Mutations in a nanobody designed against a cyanobacterial anti-sigma factor antagonist

The starting design was a 122-residue nanobody (VHH) set against an anti-sigma factor antagonist from Cyanophyceae, with all three CDR loops at the interface. All structures and binding effects were evaluated in silico, and none was measured.

Target sequence: MPPIATNSIVKVVRPSDSLNGNKINSFLKEVSEAISTETKAVLINLQDVIFMDSSGLGAIVSAFKTVCSVGVRFAICSINDQVKMLFELTGMDQVFDIFADQDEFVSKVLLS

Starting nanobody: QVQLQESGGGLVQAGGSLRLSCAASGTIRSINIMGWYRQAPGKERELVASIKFSGSTRYADSVKGRFTISRDNAKNTVYLQMNSLKPEDTAVYYCAVGRFGNLRARDAYEYWGQGTQVTVSS

Predicted structure:
């Protein structure tokens, strides 16, 4: 994998399991800490998230608002079919920029 | 602050084609959503097409199959290819962009262009 020539610029947050309960606060803290003056994008890598309910979706929406409000690009990658269905059912597929995987997103950011 | 510059409008015969362009400039860290709206005299401004950084698109039913939205992320430019134009397409076309990526919500668009006139004669 090529080094992210801008690895201080693209920050990846990768929750390690279901995004619920006590994990929401640590997730949102990690998203907030990923933002610096040099950050151009925050990528939420959901490859380890097997299941997401409404509280997990709320956390993603909160992260989206936080990141976009300061002019930083927000994207999601590596969602499974359950998460995809949840996004479609709630209309969040119209809101979020979703990529198949992290490499696809990084490549698109570098070509920008 | 974001500045939007539209181009490509004009007068065209029914059945013809036009290509609109809109370049965004200014103090921009990222643009997530870009779109085109139109407003005919006496009507509300309506969505024509929108596109996210990822390439996902949405079209008004009235333009599906005839119009194609695209974007060049390196140039922060959005395009609208309008084919098979009808007199009903006559309107002022507005470019709009925003930091939030809601393909449907007009409120997601924070910056608007001045508009470019498209007139389709029979």
């Amino acid at each position: 994998m090529p080094p992210i020539a801008t690895n201080s610029i693209v920050k990846v947050v990768r929750p390690s399991d279901s995004l619920n309960g006590n994990k929401i606060n640590s997730f949102l803290k990690e998203v907030s800490e990923a933002i610096s003056t040099e950050t151009k994008a925050v990528l939420i890598n959901l490859q380890d998230v097997i299941f997401m309910d409404s509280s997990g979706l709320g956390a993603i929406v909160s992260a989206f608002k936080t990141v976009c409000s300061v002019g930083v690009r927000f994207a999601i990658c590596s969602i499974n079919d359950q998460v995809k269905m949840l996004f479609e059912l709630t209309g969040m597929d119209q809101v979020f920029d979703i990529f198949a995987d992290q490499d696809e997103f990084v490549s698109k950011v570098l070509l920008s | 602050q974001v500045q939007l510059q539209e181009s490509g409008g004009g007068l065209v015969q029914a059945g013809g084609s036009l290509r609109l362009s809109c370049a965004a400039s200014g103090t921009i860290r990222s643009i997530n959503i870009m779109g085109w709206y139109r407003q005919a005299p006496g009507k509300e401004r309506e969505l024509v097409a929108s596109i996210k950084f990822s390439g996902s698109t949405r079209y008004a039913d009235s333009v599906k199959g005839r119009f194609t939205i695209s974007r060049d992320n390196a140039k922060n430019t959005v395009y609208l290819q309008m084919n098979s134009l009808k007199p009903e397409d006559t309107a002022v076309y507005y470019c709009a962009v925003g930091r939030f990526g809601n393909l449907r919500a007009r409120d997601a668009y924070e910056y608007w262009g001045q508009g470019t006139q498209v007139t389709v004669s029979s």

Residues were numbered sequentially along each chain, without an antibody numbering scheme. In CDR1, Arg29, Ser30 and Ile31 hydrogen-bonded to the target, mainly along the stretch from Val70 to Arg73. In CDR2, Lys52 and Ser54 flanked target Asp97, while Phe53 lay against target Arg73, Phe99, Lys108 and Val109. In CDR3, Arg99 and Phe100 met the target helix bearing Phe64, Cys68 and Ser69, and Asn102 and Leu103 reached target Val95 and Gln94, respectively. All mutations were in the nanobody, and each variant was built on and compared with the running best, initially the starting design.

Variant 1. Incorporating Ser30→Arg/Ser54→Gly was predicted to reduce affinity sharply. Ser30 in CDR1 had hydrogen-bonded to the backbone of target Gly71, and Ser54 in CDR2 to target Asp97. No reliable pose emerged. Arginine may have been repelled by the neighbouring target Arg73, and glycine lacked a hydroxyl for Asp97, but the two effects could not be separated.

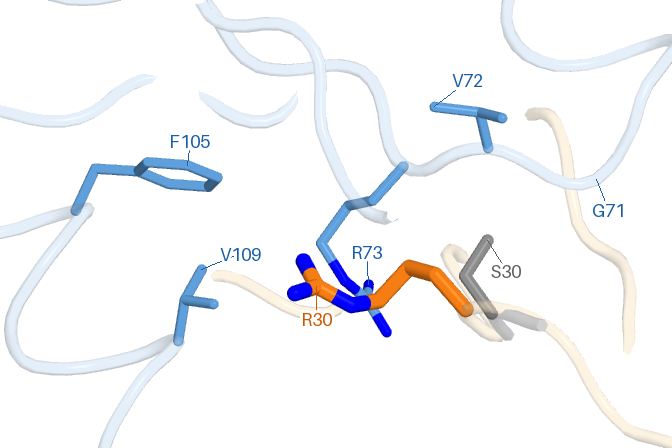
Ser30→Arg near target Gly71 and Arg73, overlaid on the earlier pose, with the old side chain gray, the new one orange and target residues blue. Each close-up shows one of several predicted models, with close polar atoms joined by dashes; the discussion ignores those that don't recur across predictions.

Variant 2. For the Ser30→Arg/Lys52→Leu variant, the modelled interface bound far worse. Lys52 in CDR2 had rested against target Asp97 and donated a hydrogen bond to the backbone of target Phe96. The binder again could not be placed with confidence. Arg30, shared with variant 1, was a plausible cause, although it was not tested alone.

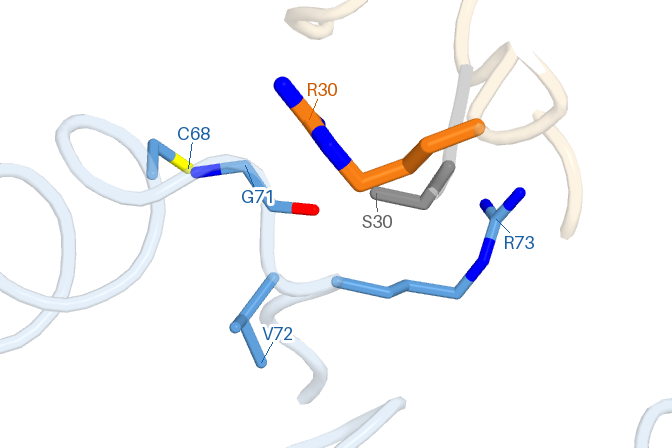
Ser30→Arg beside target Cys68, Gly71, Val72 and Arg73.

Variant 3. When Ser54→Ala/Asn102→Asp was put into the binder, predicted affinity fell, and the pose became uncertain. Alanine removed the hydroxyl that had engaged target Asp97. Aspartate put a charge where Asn102 of CDR3 had touched the hydrophobic target Val95. Either change could have been responsible.

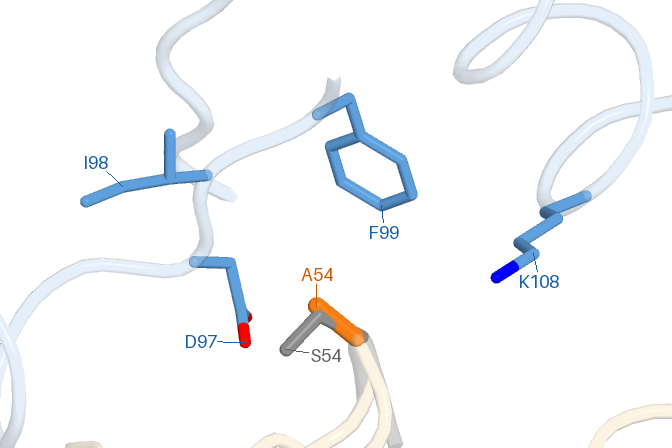
Ser54→Ala with target Asp97, Ile98, Phe99 and Lys108.

Variant 4. The binder was modified through Arg58→Asn, and its computed affinity rose. Arg58 in CDR2 had only grazed target Gln94, and asparagine made no stable contact. Elsewhere, binder Arg104 gained a hydrogen bond to Gln94, and framework Arg71 no longer sat close to the like-charged target Arg73, although binder Ser54 and Arg99 each lost a contact. The benefit thus appeared indirect, perhaps because the shorter side chain left room around Gln94. This variant became the running best.

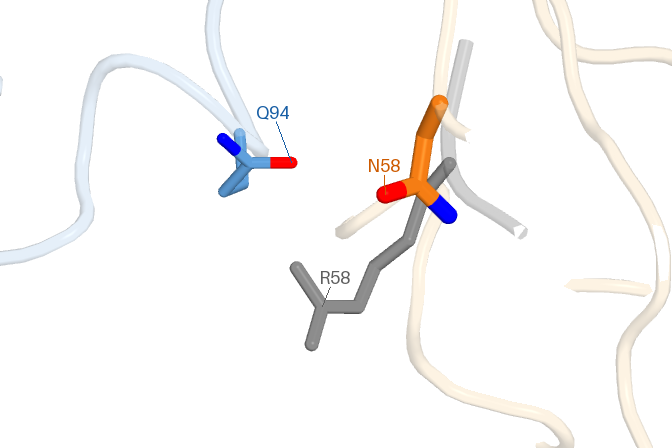
Arg58→Asn and target Gln94.

Variant 5. Against the running best, the Gly101→Glu/Leu103→Arg variant lost on predicted affinity. Leu103 in CDR3 had formed a backbone-to-backbone hydrogen bond with target Gln94, whereas Arg103 scarcely reached it, and binder Arg104 also let go of Gln94. Glu101, like the glycine before it, made little contact. Replacing a flexible glycine may have reshaped the loop, but neither mutation was isolated.

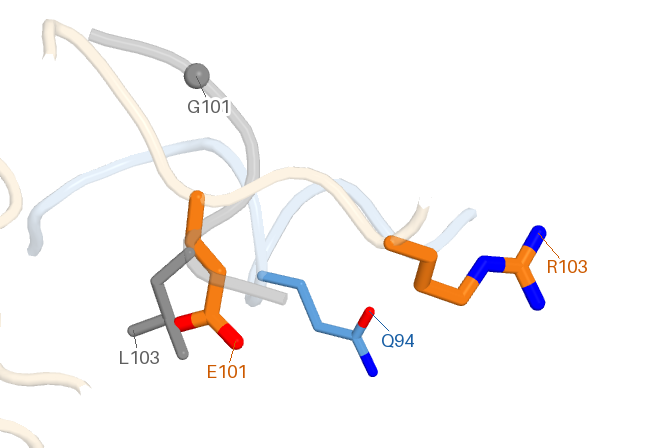
Gly101→Glu/Leu103→Arg near target Gln94, with the old binder overlaid on the new pose.

Variant 6. The predicted result for Asn32→Leu was that binding deteriorated greatly. Asn32 in CDR1 had only brushed target Arg73 and Asp97, yet leucine left no dependable pose. Those light contacts did not explain so large an effect, though a hydrophobic side chain may have sat poorly near two charged residues.

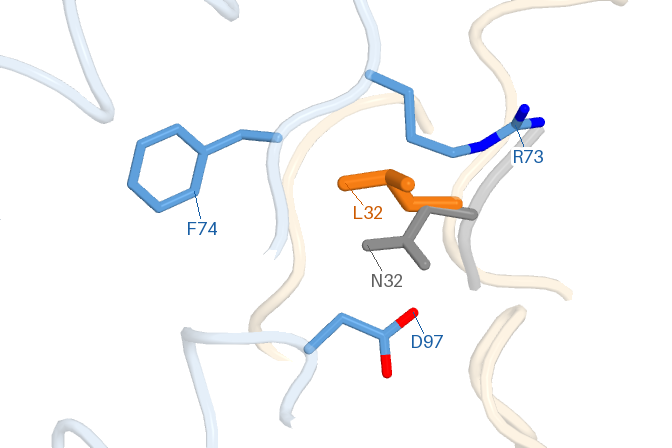
Asn32→Leu with target Arg73, Phe74 and Asp97.

Variant 7. Incorporating Thr57→Ala/Phe100→Gly was predicted to boost affinity. Position 57 in CDR2 had no lasting target contact before or after, and Gly100 in CDR3 gave up most of the phenylalanine's packing on target Phe64 and Cys68. Meanwhile, binder Phe53 gained a backbone hydrogen bond to target Asp97 and contact with target Phe105, while binder Lys52 lost a bond to the backbone of target Gln94. The binder may have settled more closely around Phe53, though neither mutation could be credited alone. Both were carried forward.

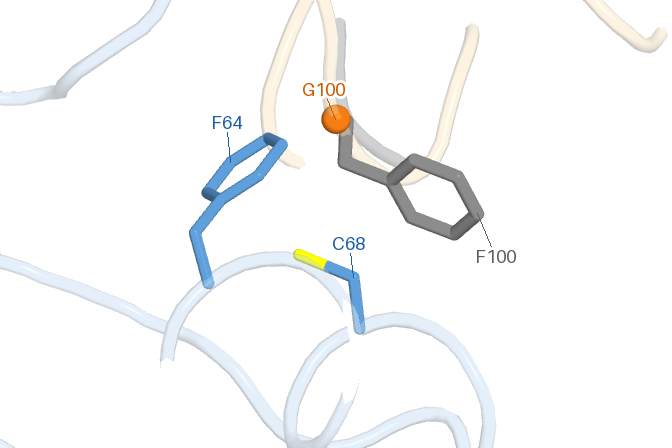
Phe100→Gly facing target Phe64 and Cys68.

Variant 8. For the Lys52→Leu/Asn102→Asp variant, the interface was computed to bind much worse, with no trustworthy pose. Leucine could not reproduce the hydrogen bonds from Lys52 to the backbone of target Asp93 and Phe96. Asp102, as in variant 3, brought a negative charge toward target Val95, in a stretch flanked by the acidic Asp93 and Asp97.

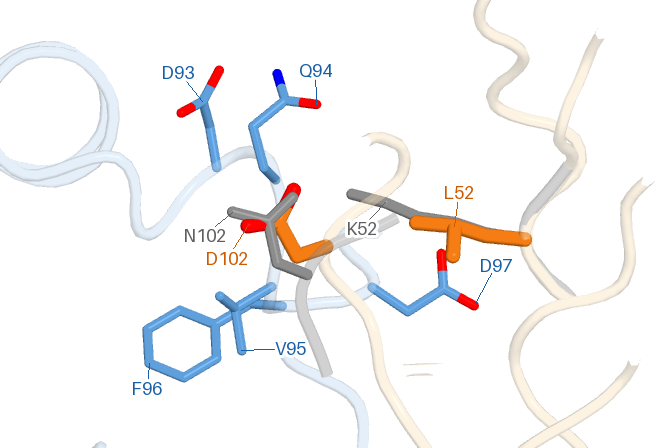
Lys52→Leu/Asn102→Asp along target Asp93 to Asp97, overlaid on the earlier pose.

Variant 9. When Lys52→Leu/Leu103→Arg was put into the binder, modelled affinity rose. Leu52 gave up the lysine's hydrogen bonds but stayed against target Asp97. Arg103 kept the backbone bond to target Gln94 and added a further hydrogen bond and packing there, as suited a long polar side chain. Binder Asn58 also bonded to Gln94, and binder Arg29 to the backbone of target Val70. Both mutations had appeared in losing variants, suggesting that their partners or the surrounding sequence had caused those losses. The pair entered the running best.

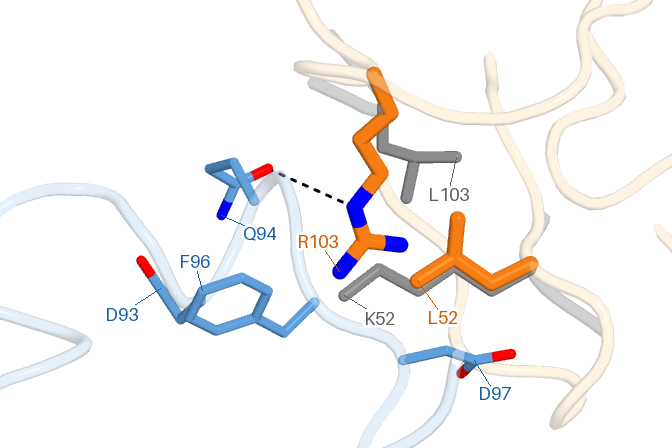
Lys52→Leu/Leu103→Arg with target Asp93, Gln94, Phe96 and Asp97.

Variant 10. With the binder modified through Ser30→Asp/Phe53→Leu, its predicted affinity fell steeply and no credible pose remained. Phe53 in CDR2 had spanned target Arg73, Phe99, Phe105, Lys108, Val109 and Ser112, a pocket that leucine was probably less able to fill. Asp30 might have paired with target Arg73, but any such benefit was not evident.

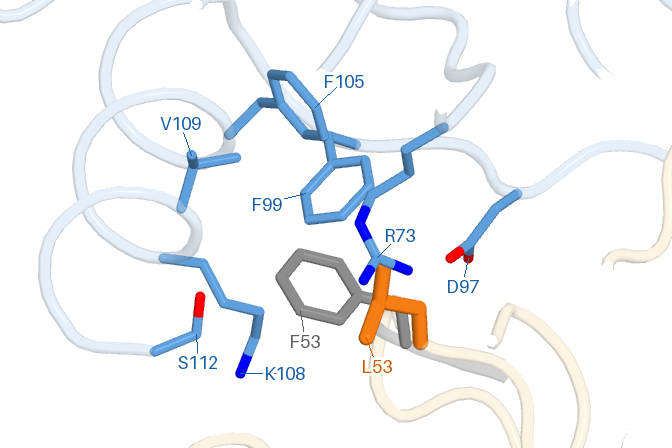
Phe53→Leu among target Arg73, Phe99, Phe105 and Val109, overlaid on the earlier pose.

Variant 11. Against the running best, the Arg103→Pro/Arg104→Leu variant lost heavily on computed affinity. Both CDR3 arginines had hydrogen-bonded to target Gln94. Pro103, which had no backbone NH to donate, lay against target Val95 instead, and Leu104 kept only packing on Gln94. Binder Asn58 lost its bond as well, so the collapse of the polar network around Gln94 was the likely cause.

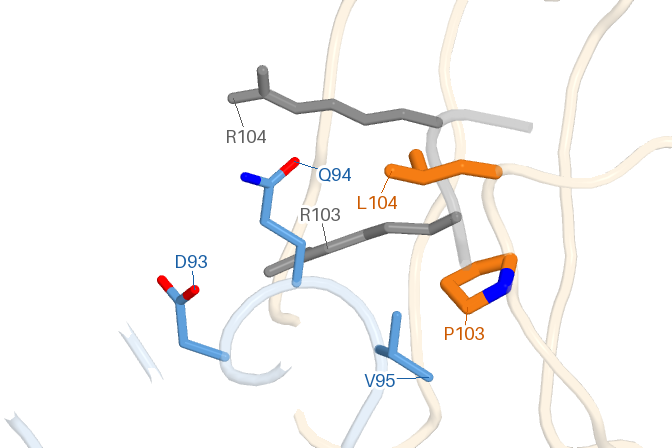
Arg103→Pro/Arg104→Leu beside target Asp93, Gln94 and Val95.

Variant 12. For Phe53→Asp/Arg103→His, the prediction was that binding deteriorated severely, and the pose was unresolved. Aspartate replaced the ring in a largely hydrophobic pocket next to target Asp97, while histidine offered less reach toward target Gln94 than arginine had. Two contact sites were altered at once, leaving their shares of the loss unknown.

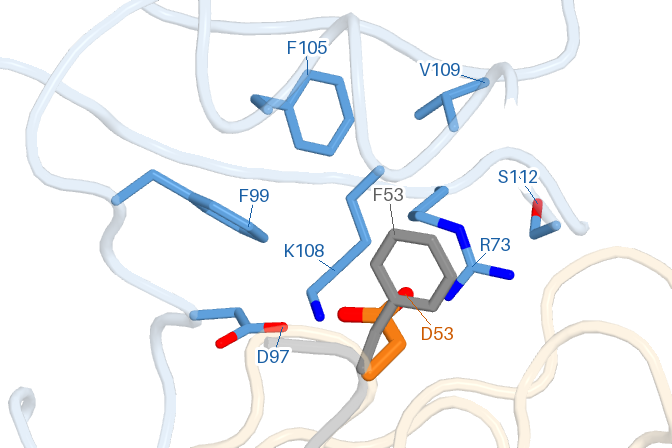
Phe53→Asp among target Asp97, Phe99, Phe105 and Val109, overlaid on the earlier pose.

Variant 13. Incorporating Phe53→Ala was predicted to reduce affinity. Alanine retained the backbone hydrogen bond to target Asp97 but none of the ring's packing. CDR1 contacts also shifted, with Arg29 losing its hold on target Val70 and Gly71. This single mutation indicated that the side chain at position 53 mattered beyond its backbone bond.

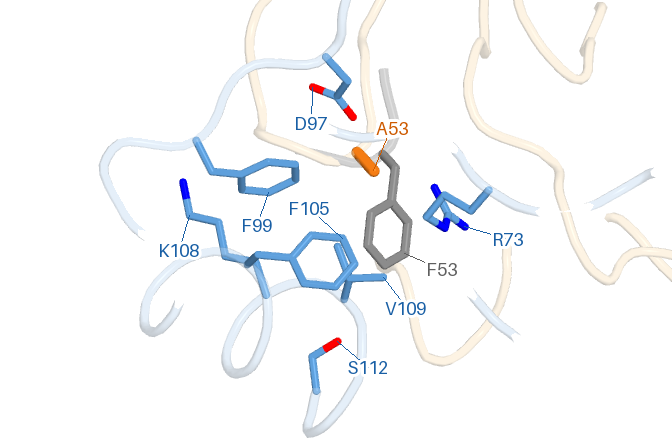
Phe53→Ala with target Arg73, Asp97, Phe99, Phe105 and Val109.

Variant 14. For the Arg104→Tyr variant, the modelled interface bound far worse. Tyrosine still rested against target Gln94 but did not make the arginine's hydrogen bond, and no other contact changed. As with leucine in variant 11, packing alone appeared insufficient at this CDR3 position. Loss of positive charge near an acidic stretch of the target may also have contributed.

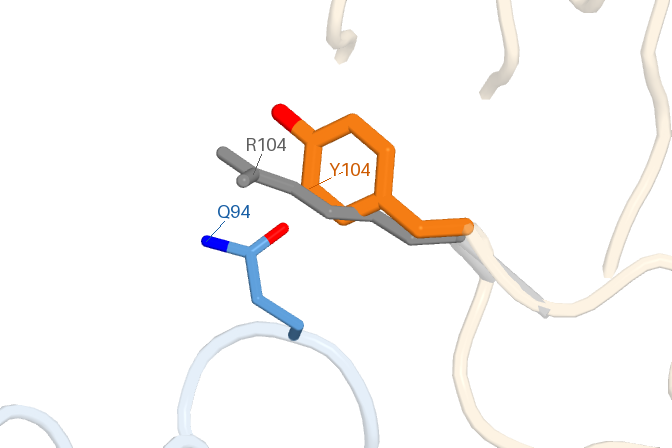
Arg104→Tyr and target Gln94.

Variant 15. When Ser30→Tyr/Ser54→Ile was put into the binder, predicted affinity dropped sharply and the nanobody adopted a different pose. Tyr30 lay on target Phe64 and Cys68 instead of Gly71 and Arg73, and Ile54 left target Asp97 and Phe99 for Ser69. The bulkier side chains presumably did not fit where the serines had hydrogen-bonded.

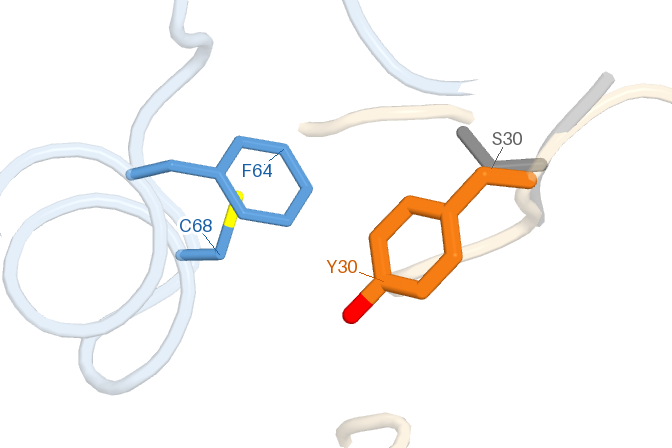
Ser30→Tyr near target Phe64 and Cys68, with the old binder overlaid on the new pose.

Variant 16. The binder was modified through Ser54→Leu, and its computed affinity fell markedly, leaving no well-defined pose. Ser54 had bonded to target Asp97 through both backbone and side chain while touching target Phe99. Glycine, alanine, isoleucine and leucine all lacked its hydroxyl and all occurred in losing variants, suggesting a need for a small hydrogen-bond donor, although only leucine was tested alone.

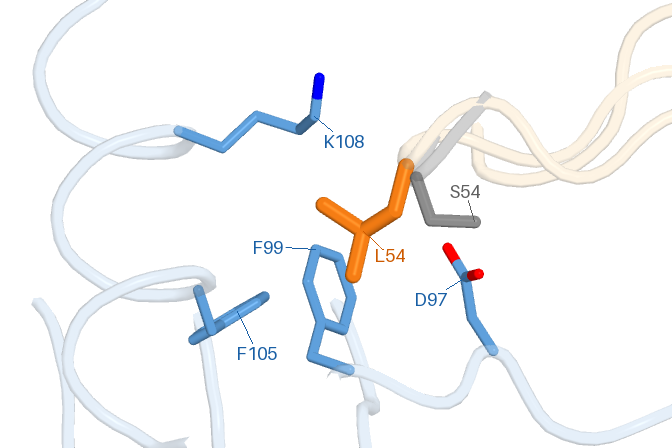
Ser54→Leu with target Asp97, Phe99, Phe105 and Lys108, overlaid on the earlier pose.

Variant 17. Against the running best, the Arg103→Gly variant lost on predicted affinity by a wide margin, and its placement was unreliable. Glycine removed the side chain that had bonded to and lain against target Gln94. Because leucine had earlier supported the backbone bond there, a substantial side chain may also have helped hold CDR3 in shape.

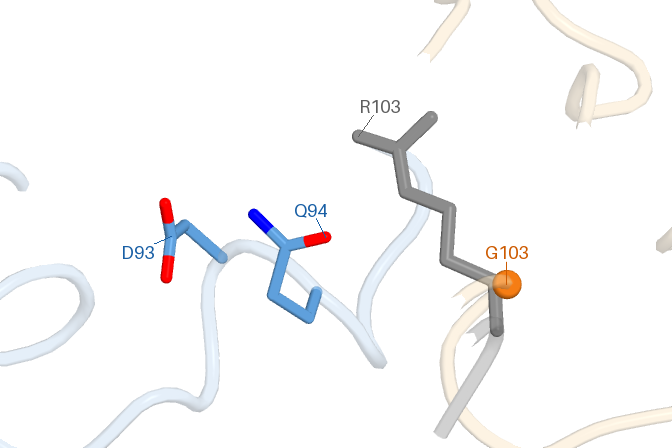
Arg103→Gly near target Asp93 and Gln94, overlaid on the earlier pose.

Variant 18. The computed result for Phe53→Leu was that binding deteriorated greatly. Leucine kept the backbone bond to target Asp97 but packed only on target Arg73. Binder Arg29 and Ser30 lost backbone bonds to target Val70 and Gly71, respectively, and Arg29 approached the like-charged target Lys40. This mutation alone could therefore have accounted for variant 10. The contacts did not clearly explain why leucine fared worse than alanine, but neither replaced the aromatic ring.

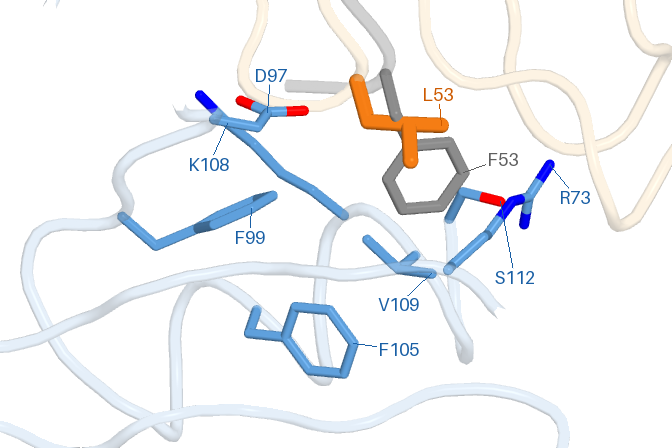
Phe53→Leu with target Arg73, Asp97, Phe99, Phe105 and Val109.

Variant 19. Incorporating Arg99→Tyr was predicted to leave affinity about the same. Arg99 in CDR3 had hydrogen-bonded to the backbone of target Ser69, whereas tyrosine only skimmed target Cys68. Binder Arg29 switched its bond from the backbone of target Val70 to that of Cys68, and binder Ser30 lost its bond to target Gly71. This edge of the interface appeared tolerant of change, and the running best was retained.

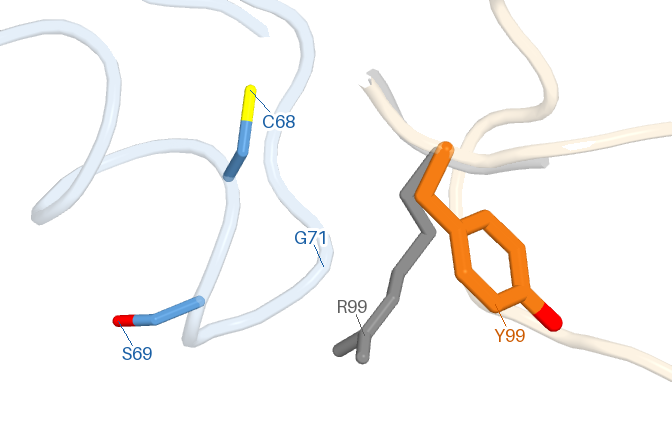
Arg99→Tyr with target Cys68, Ser69 and Gly71.

The best design overall was variant 9, carrying Lys52→Leu/Thr57→Ala/Arg58→Asn/Phe100→Gly/Leu103→Arg. Its interface was modelled with confidence, and it was predicted to bind far better than the starting design.

Final nanobody: QVQLQESGGGLVQAGGSLRLSCAASGTIRSINIMGWYRQAPGKERELVASILFSGSANYADSVKGRFTISRDNAKNTVYLQMNSLKPEDTAVYYCAVGRGGNRRARDAYEYWGQGTQVTVSS

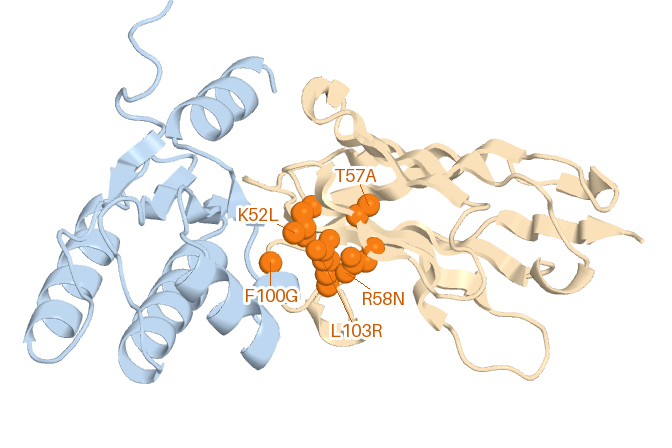
The whole final complex, with the target pale blue, the binder pale orange and side chains that differ from the start as orange spheres.

The predictions favored a binder anchored in three places. CDR2 needed the aromatic Phe53 in the pocket formed by target Arg73, Phe99, Phe105, Lys108 and Val109, with the small, polar Ser54 bonding to target Asp97. Target Gln94 was best served by hydrogen-bonding side chains, namely the long Arg103 and Arg104 of CDR3, supported by Asn58. CDR1 followed the target from Val70 to Arg73, with Arg29 bonding to the backbone and compact polar residues at positions 30 and 32. By contrast, the binder could do without the lysine at 52, the arginines at 58 and 99, and the ring at 100.

The predictions disfavored a smaller, non-aromatic residue at binder position 53, hydrophobic replacements at 32 and 54, glycine at 103, and side chains at 104 that failed to bond to target Gln94. Bulky or charged residues at 30, glutamate at 101, aspartate at 102, and proline or histidine at 103 also accompanied predicted losses, but only in paired mutations, so the case against them was weaker.